A phenylalanine on a helix of the target, an ASCH domain-containing protein, stands at the centre of this binding site, with hydrophobic neighbours on one side and aspartates on the other. Its partner here is a helical minibinder of 66 residues. All structures are computed, and every effect on binding is a judgment drawn from how a structure prediction model rates the interface, not a measurement.

Target sequence: MSKAVLISIRPKWVEKIASGEKTIEVRKTRPNLPTPFKAYIYCSQGNDARRLRGSWGKVIGEFTCDRIYKIDKDSTDFLFKAGGLSVYKQAAEKKCGLCVAMTDDELHGYLGHCQGYGWHISDLRIYDEARELSEFTGLRNTRFGAAPYDIKRPPQSWCYVLEDYHA

Starting binder: MSEEEREDALMFRLFYELVRSNPERRRALVRYGRETRSESMRRFVIRAARRVFPPEEAARTVRLLQ

Structure prediction before any mutation:
């Protein structure tokens, strides 16, 4: 039984992931799992008037998170205020292939006072047919270990799920 | 060293290179350390100075911020 992650991503960022532009998904937390781990992309329904046709409210693909990079709040805040955050992001992309595909304002505003984690996206697969959230079984920690549950609503950020059974 | 620590070290190396190579960024970092009310941010600046500033500049920064 393998643990995976189901991660809620807004349509704007899903588009950038699917195009290959965005190779790093930024979150304020990370799972307690060793890399690599499987992540399923749930495309959330936003308040944005622009919509991805046929993809909202479903699991549209998956990737392997093979590495997580710490995005330090103090260095990010300093670089934003001192005008070096774009240079830092370009260096990360050029030297390491790491692109958050966020403006300085978007990245700085998202992190606020929180440490960030950059989930690296590898082996991306976009499904031919999007999958319903009900196809996935959530996992929650109990004092007796991980226990399954039915996912009734998408997670605000991400949740643990059972990895797909492979035949 | 854990995989997470290795990953953190890479991101800090990129930051430190940007600061080491540019005197104006080093001066801006010292100013940031002086103006912050956050003890953690002040300690961050001292740590960065010890790692990547020229020795005399690092010593001045540590004296100023401690």
């Amino acid at each position: 039984m393998s643990k995976a992650v189901l991660i809620s991503i807004r349509p704007k960022w899903v588009e950038k992931i699917a195009s290959g532009e965005k190779t790093i998904e930024v979150r304020k937390t990370r799972p307690n799992l060793p890399t690599p781990f499987k992540a399923y992309i749930y495309c959330s329904q936003g308040n944005d008037a622009r919509r991805l046709r046929g993809s909202w409210g479903k699991v549209i693909g998956e990737f392997t998170c093979d590495r997580i990079y710490k995005i330090d709040k103090d260095s990010t805040d300093f670089l934003f205020k001192a005008g070096g955050l774009s240079v830092y992001k370009q260096a990360a992309e050029k030297k390491c292939g790491l692109c958050v595909a966020m403006t300085d304002d978007e990245l700085h505003g998202y992190l606020g006072h929180c440490q960030g984690y950059g989930w690296h996206i590898s082996d991306l697969r976009i499904y031919d047919e999007a999958r319903e959230l009900s196809e996935f079984t959530g996992l929650r920690n109990t004092r007796f270990g991980a226990a399954p549950y039915d996912i009734k609503r998408p997670p605000q950020s991400w949740c643990y799920v059972l990895e797909d059974y492979h035949a | 060293m854990s995989e997470e620590e290795r990953e953190d070290a890479l991101m800090f190396r990129l930051f430190y290179e940007l600061v080491r190579s540019n005197p104006e960024r080093r001066r801006a970092l010292v100013r940031y350390g002086r103006e912050t009310r956050s003890e953690s941010m002040r300690r961050f600046v001292i740590r960065a100075a010890r790692r990547v500033f020229p020795p005399e500049e690092a010593a001045r920064t540590v004296r100023l911020l401690q």

In the starting model, binder residues F15, A28, L29 and Y32 surround that phenylalanine, target F78. Along the binder's first helix, M11, L14 and L18 lie against target Y88, while M41 on the third helix meets target D74. Each trial is compared with the parent sequence, meaning the best design up to that point.

The first trial, E7->D in the binder's N-terminal loop, outperforms the starting sequence in silico by a wide margin. The glutamate rests against target R67 and Y69, whereas the aspartate keeps the Y69 contact and forms a salt bridge with R67. Binder M11 also gains a backbone hydrogen bond to target Y88. The shorter side chain probably places the same charge in a better position, and D7 is carried forward.

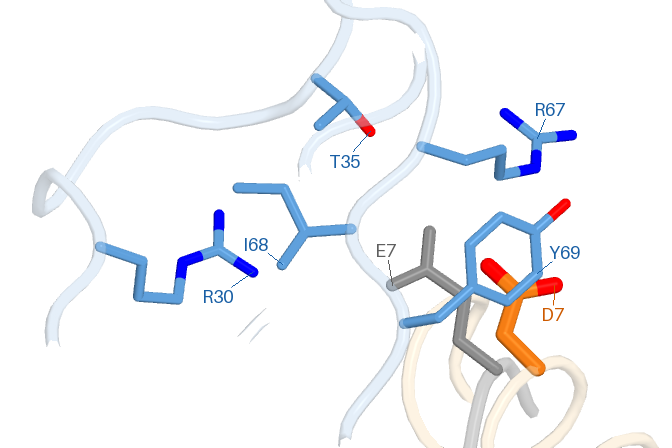
E7->D is shown near target R30, R67 and Y69, with the old side chain gray, the new one orange and target residues blue. Throughout, dashed lines are the polar contacts of just the one model drawn; some don't hold up in repeat predictions, and the text doesn't count them.

E4->D, in the same loop, greatly underperforms the parent sequence. E4 has no lasting contact with the target, and the aspartate only grazes target R30. These contacts do not explain so large a loss.

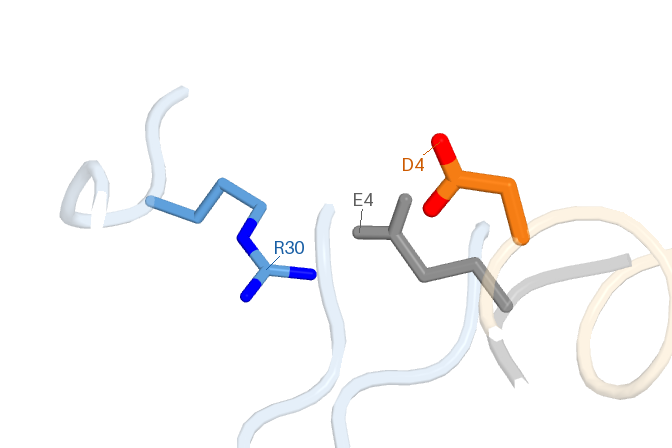
E4->D is shown with target R30.

With L18->R in the first helix, the design underperforms badly. The leucine sits among target L79, V87 and Y88, but with arginine the model cannot place the binder reliably. A charged group is presumably costly to strip of water in such a nonpolar patch.

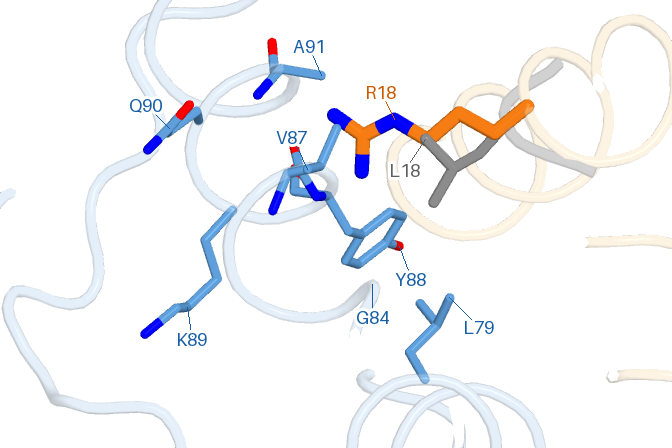
L18->R is laid onto the earlier pose beside target L79, V87 and Y88.

The loop substitution E3->L underperforms by a large margin. E3 makes a hydrogen bond to target T35 and a salt bridge with target R67, while leucine finds no stable partner. Losing these polar links is the likely cause, since a hydrocarbon side chain can supply neither.

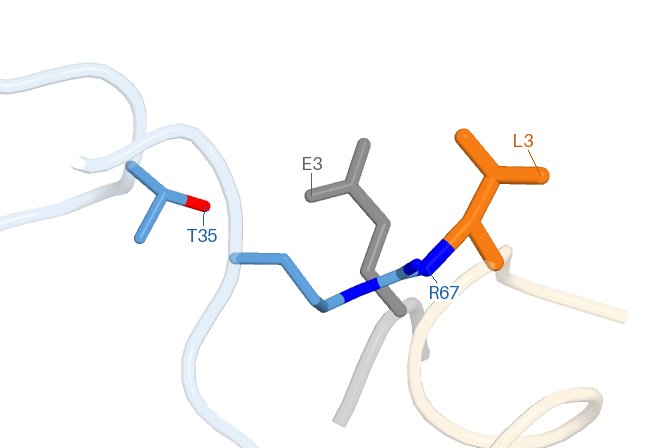
E3->L is shown with target T35 and R67.

In the third helix, F44->N strongly underperforms in silico. The binder's ring lies against target D74 and S75, and without it the modelled arrangement becomes uncertain. Asparagine is probably too small and polar to replace the broad packing surface of phenylalanine.

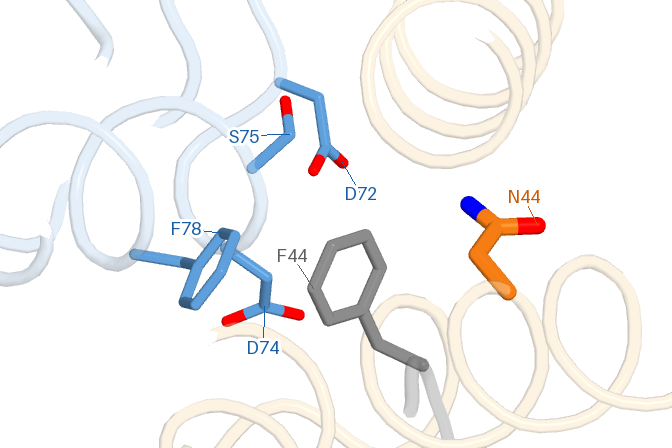
F44->N is overlaid on the earlier pose near target D74, S75 and F78.

S40->K, one turn away on that helix, also underperforms heavily. The serine forms a hydrogen bond to target D74, whereas the lysine variant has no well-defined position on the target. Although lysine complements the aspartate's charge, it may be too long for a spot that a hydroxyl reaches comfortably.

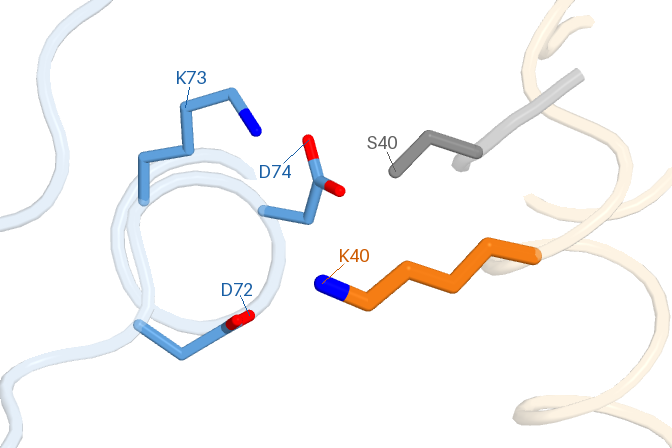
S40->K is shown beside target D72, K73 and D74.

The next trial, L14->Y in the first helix, far underperforms the parent sequence. Leucine fits against target Y88 and A92, and the tyrosine variant yields no dependable complex. A larger, rigid ring with a polar tip may not fit where the two helices meet.

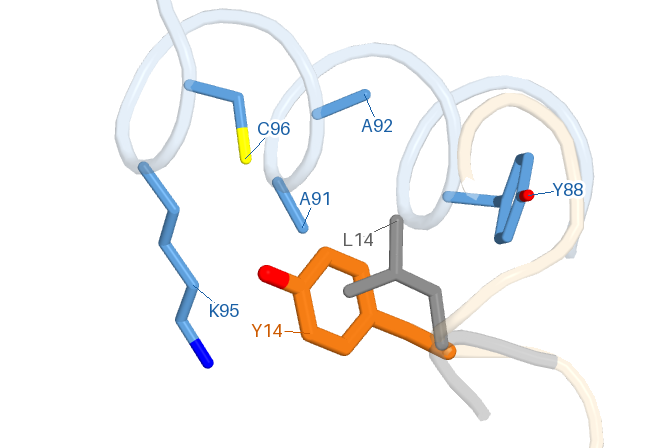
L14->Y is shown with target Y88, A92 and K95.

At the neighbouring position, F15->L underperforms sharply. Binder F15 spans target S75, F78 and L79, but with leucine the docking is unresolved. Hydrophobic character alone seems insufficient, perhaps because a flat aromatic ring covers this surface more fully.

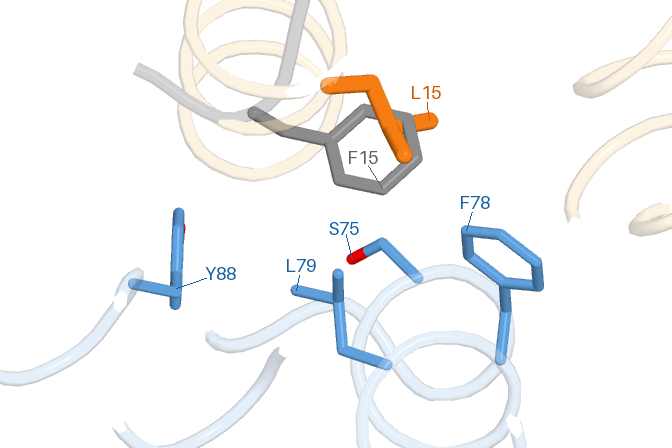
F15->L is laid onto the earlier pose among target S75, F78, L79 and Y88.

Made together, D7->N, M11->Q and L18->H underperform severely in silico. In the parent sequence, D7 pairs with target R67, M11 touches target Y69 and Y88, and L18 lies against target L79, V87 and Y88. The variant cannot be positioned with any certainty. It loses a charge and makes two hydrophobic positions more polar, so no single substitution can be blamed.

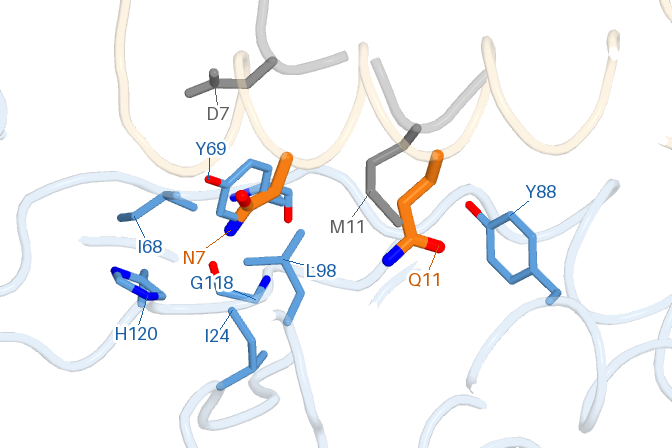
M11->Q and D7->N are overlaid on the earlier pose near target I68, Y69 and Y88.

The combination of A9->R, F12->S and M41->K outperforms the parent sequence. Loop position 9 has no persistent target contact before or after, and position 12 in the first helix gives up its contact with target D72. On the third helix, M41 only brushes target D74 and D77, whereas K41 forms salt bridges with both. Binder Y32 also gains packing against target D77, while binder L18 loses target V87. Charge pairing is a plausible source of the gain, though this trial cannot separate the substitutions. All three are carried forward.

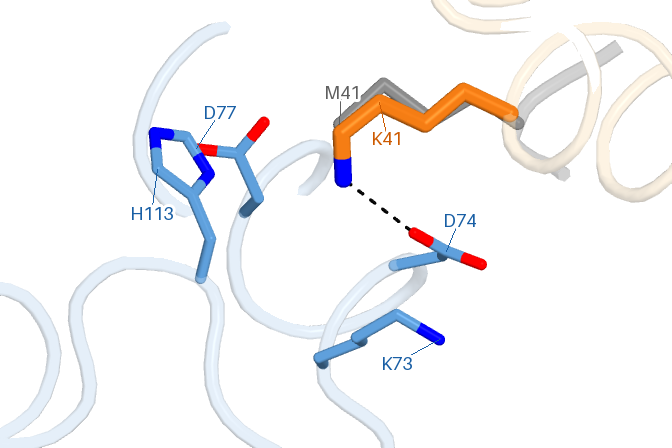
M41->K is shown with target D74 and D77.

Another combination, D7->A, R25->L and A28->M, underperforms by a wide margin. On the second helix, R25 and A28 each touch target F78. Their replacements keep that contact and spread further, L25 to target V87 and Y88, and M28 to target G83, G84 and V87. Alanine at position 7, however, loses the links to target R67 and Y69.

The binder also shifts: its M11 leaves target Y88 and meets target K70, its S12 forms a hydrogen bond to target R67, and its F15 loses target L79. The added hydrophobic contact apparently cannot offset these disruptions, although each substitution's share is unknown.

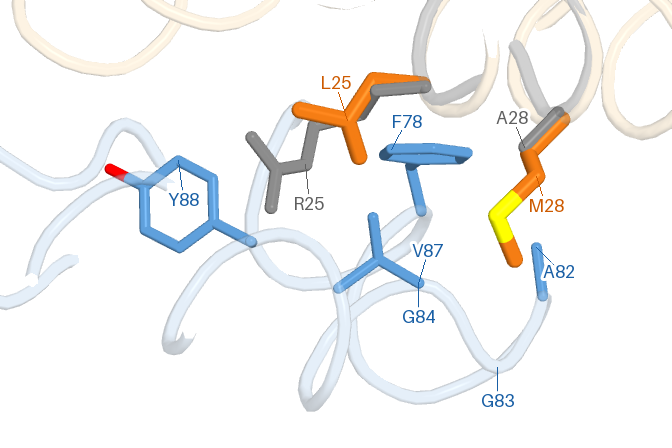
A28->M and R25->L are shown near target F78, G83, G84, V87 and Y88, with the old binder laid onto the new pose.

F15->I greatly underperforms in silico. The ring's contacts with target S75, F78 and L79 give way to an uncertain placement of the whole binder. Isoleucine's branching near the backbone may hinder the helix, but leucine fares poorly here too, so the missing aromatic surface is the likelier common cause.

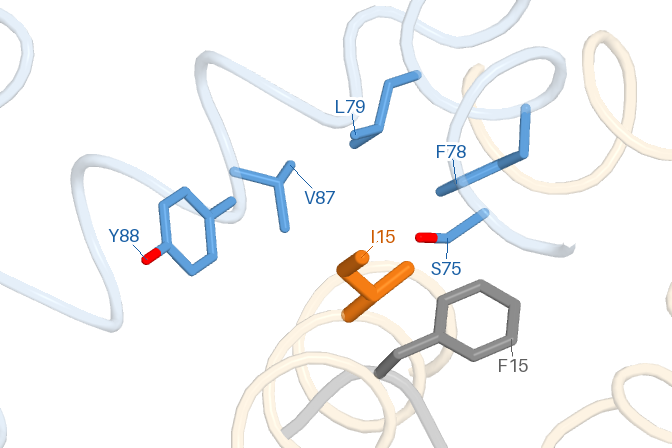
F15->I is shown among target S75, F78 and L79.

With K41->L, the design falls far short, underperforming the parent sequence. Leucine still touches target D74, but the salt bridges to D74 and D77 disappear, as does the packing of binder Y32 against target D77. Elsewhere, binder D7 and L18 add packing against target R67 and V87 respectively, and binder R6 comes close to the like-charged R67. The result suggests that the acidic patch calls for a positive charge more than a hydrophobic cover.

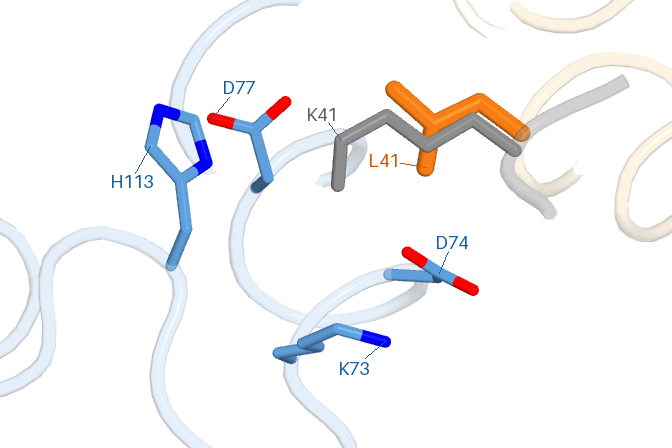
K41->L is shown beside target D74 and D77.

On the second helix, A28->K outperforms the parent sequence in silico. Alanine reaches only target F78. Lysine keeps that contact, extends to target A82 and makes a hydrogen bond to its backbone. It seems to use both parts of its side chain, the methylenes for packing and the amino group as a donor. K28 is carried forward.

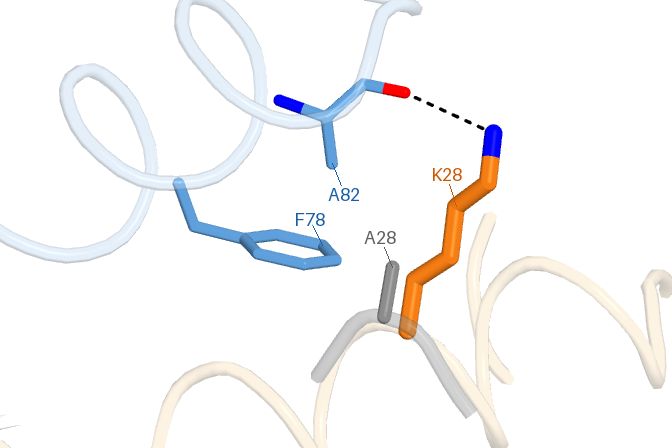
A28->K is shown with target F78 and A82.

K41->N underperforms heavily. The lysine bridges target D74 and D77, and with asparagine the model no longer settles on a binding arrangement. As with leucine, the probable shortcoming is a lack of both charge and reach, which polarity alone does not remedy.

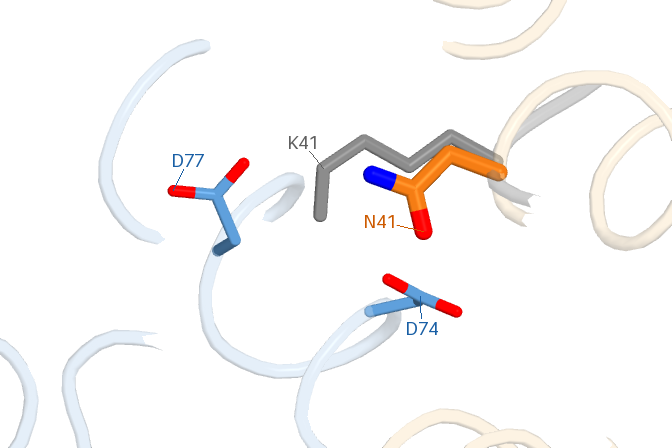
K41->N is laid onto the earlier pose beside target D74 and D77.

In the first helix, S12->G underperforms by a large margin. Serine only skims target Y88, and glycine makes no lasting contact. The loss extends to other binder residues, as F15 parts from target Y88 and R25 from target F78. Glycine's flexibility may loosen the helix that presents the main hydrophobic face.

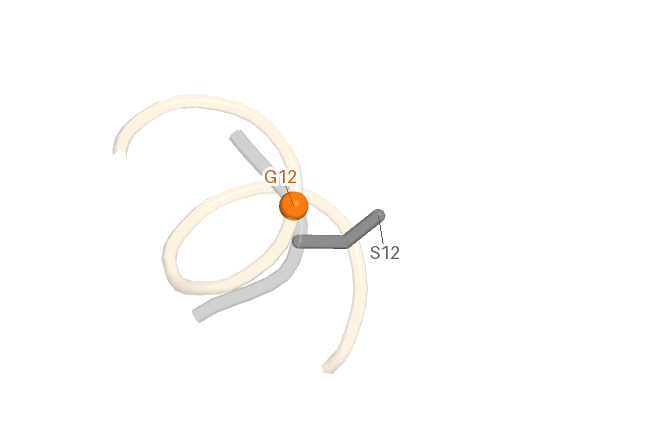
S12->G is shown with no target residue close enough to be drawn.

S12->F, which restores the starting residue, strongly underperforms in silico. Serine's light touch on target Y88 is replaced by a complex too uncertain to interpret. Serine is thus preferred in this background, possibly because the ring crowds the interface. Earlier parent sequences accommodate F12 against target D72, however, so any crowding must depend on the other substitutions.

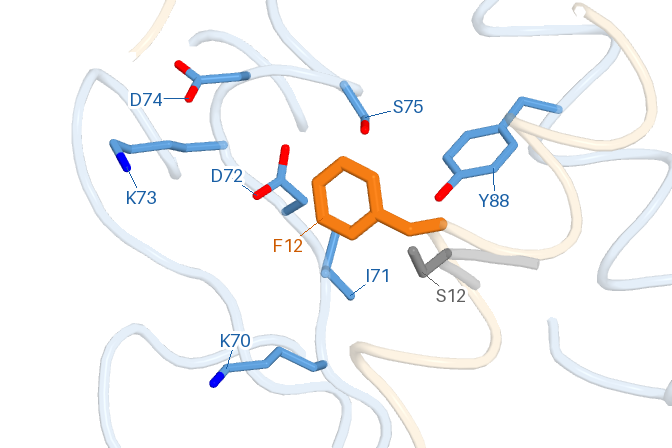
S12->F is overlaid on the earlier pose near target D72, S75 and Y88.

Applied to the present parent sequence, E4->D underperforms, though less severely than before. E4 has no regular partner, while D4 now forms a salt bridge with target R30. Binder D7 and M11 gain contact with target Y69, but binder L10, M11 and F15 lose target Y69, A92 and Y88 respectively. The new ion pair may come at the expense of more useful packing.

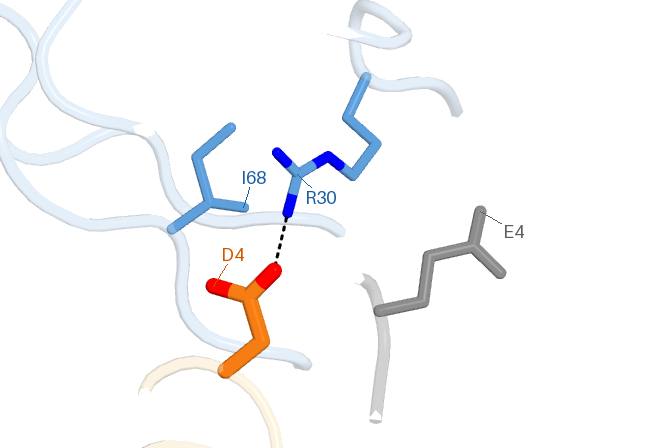
E4->D is shown near target R30 and I68, with the old binder laid onto the new pose.

The best design overall carries E7->D, A9->R, F12->S, A28->K and M41->K. It far outperforms the starting sequence in silico, and its interface is predicted with confidence.

Final binder: MSEEERDDRLMSRLFYELVRSNPERRRKLVRYGRETRSESKRRFVIRAARRVFPPEEAARTVRLLQ

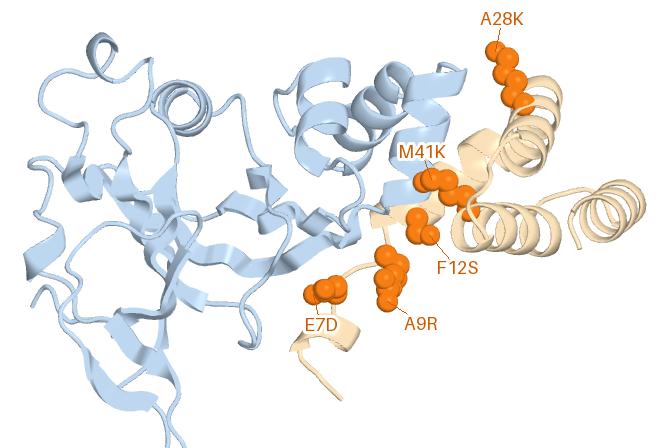
The whole final complex has the target in pale blue, the binder in pale orange and the side chains that differ from the start as orange spheres.

The predictions favor a binder with a hydrophobic centre covering target F78 and Y88. An aromatic ring at binder position 15 touches both, and the smaller aliphatic side chains tried there do not replace it. Binder M11, L14 and L18 line target Y88, with leucine preferred to tyrosine at 14 and to arginine at 18. Binder R25, K28, L29 and Y32 enclose target F78, and the long lysine at 28 also reaches the backbone of target A82.

At the edges, the predictions favor complementary charge. Target D74 and D77 are best met by lysine at binder position 41, supported by Y32, the ring of F44 and a small serine at 40. The target's basic side suits an acidic binder loop, with glutamate kept at 3 and 4 and aspartate at 7. The exact pairings there vary between models: in the final one, binder D7 pairs with target R30 and lies against target Y117, while binder D8 pairs with target R67 and makes backbone hydrogen bonds to target I68 and K70. For predicted binding, the changes to avoid are neutralizing these charged edges, putting charge or excess bulk into the leucine patch, placing glycine or phenylalanine at position 12 of the final design, and adding contacts that pull the first helix away from target Y88.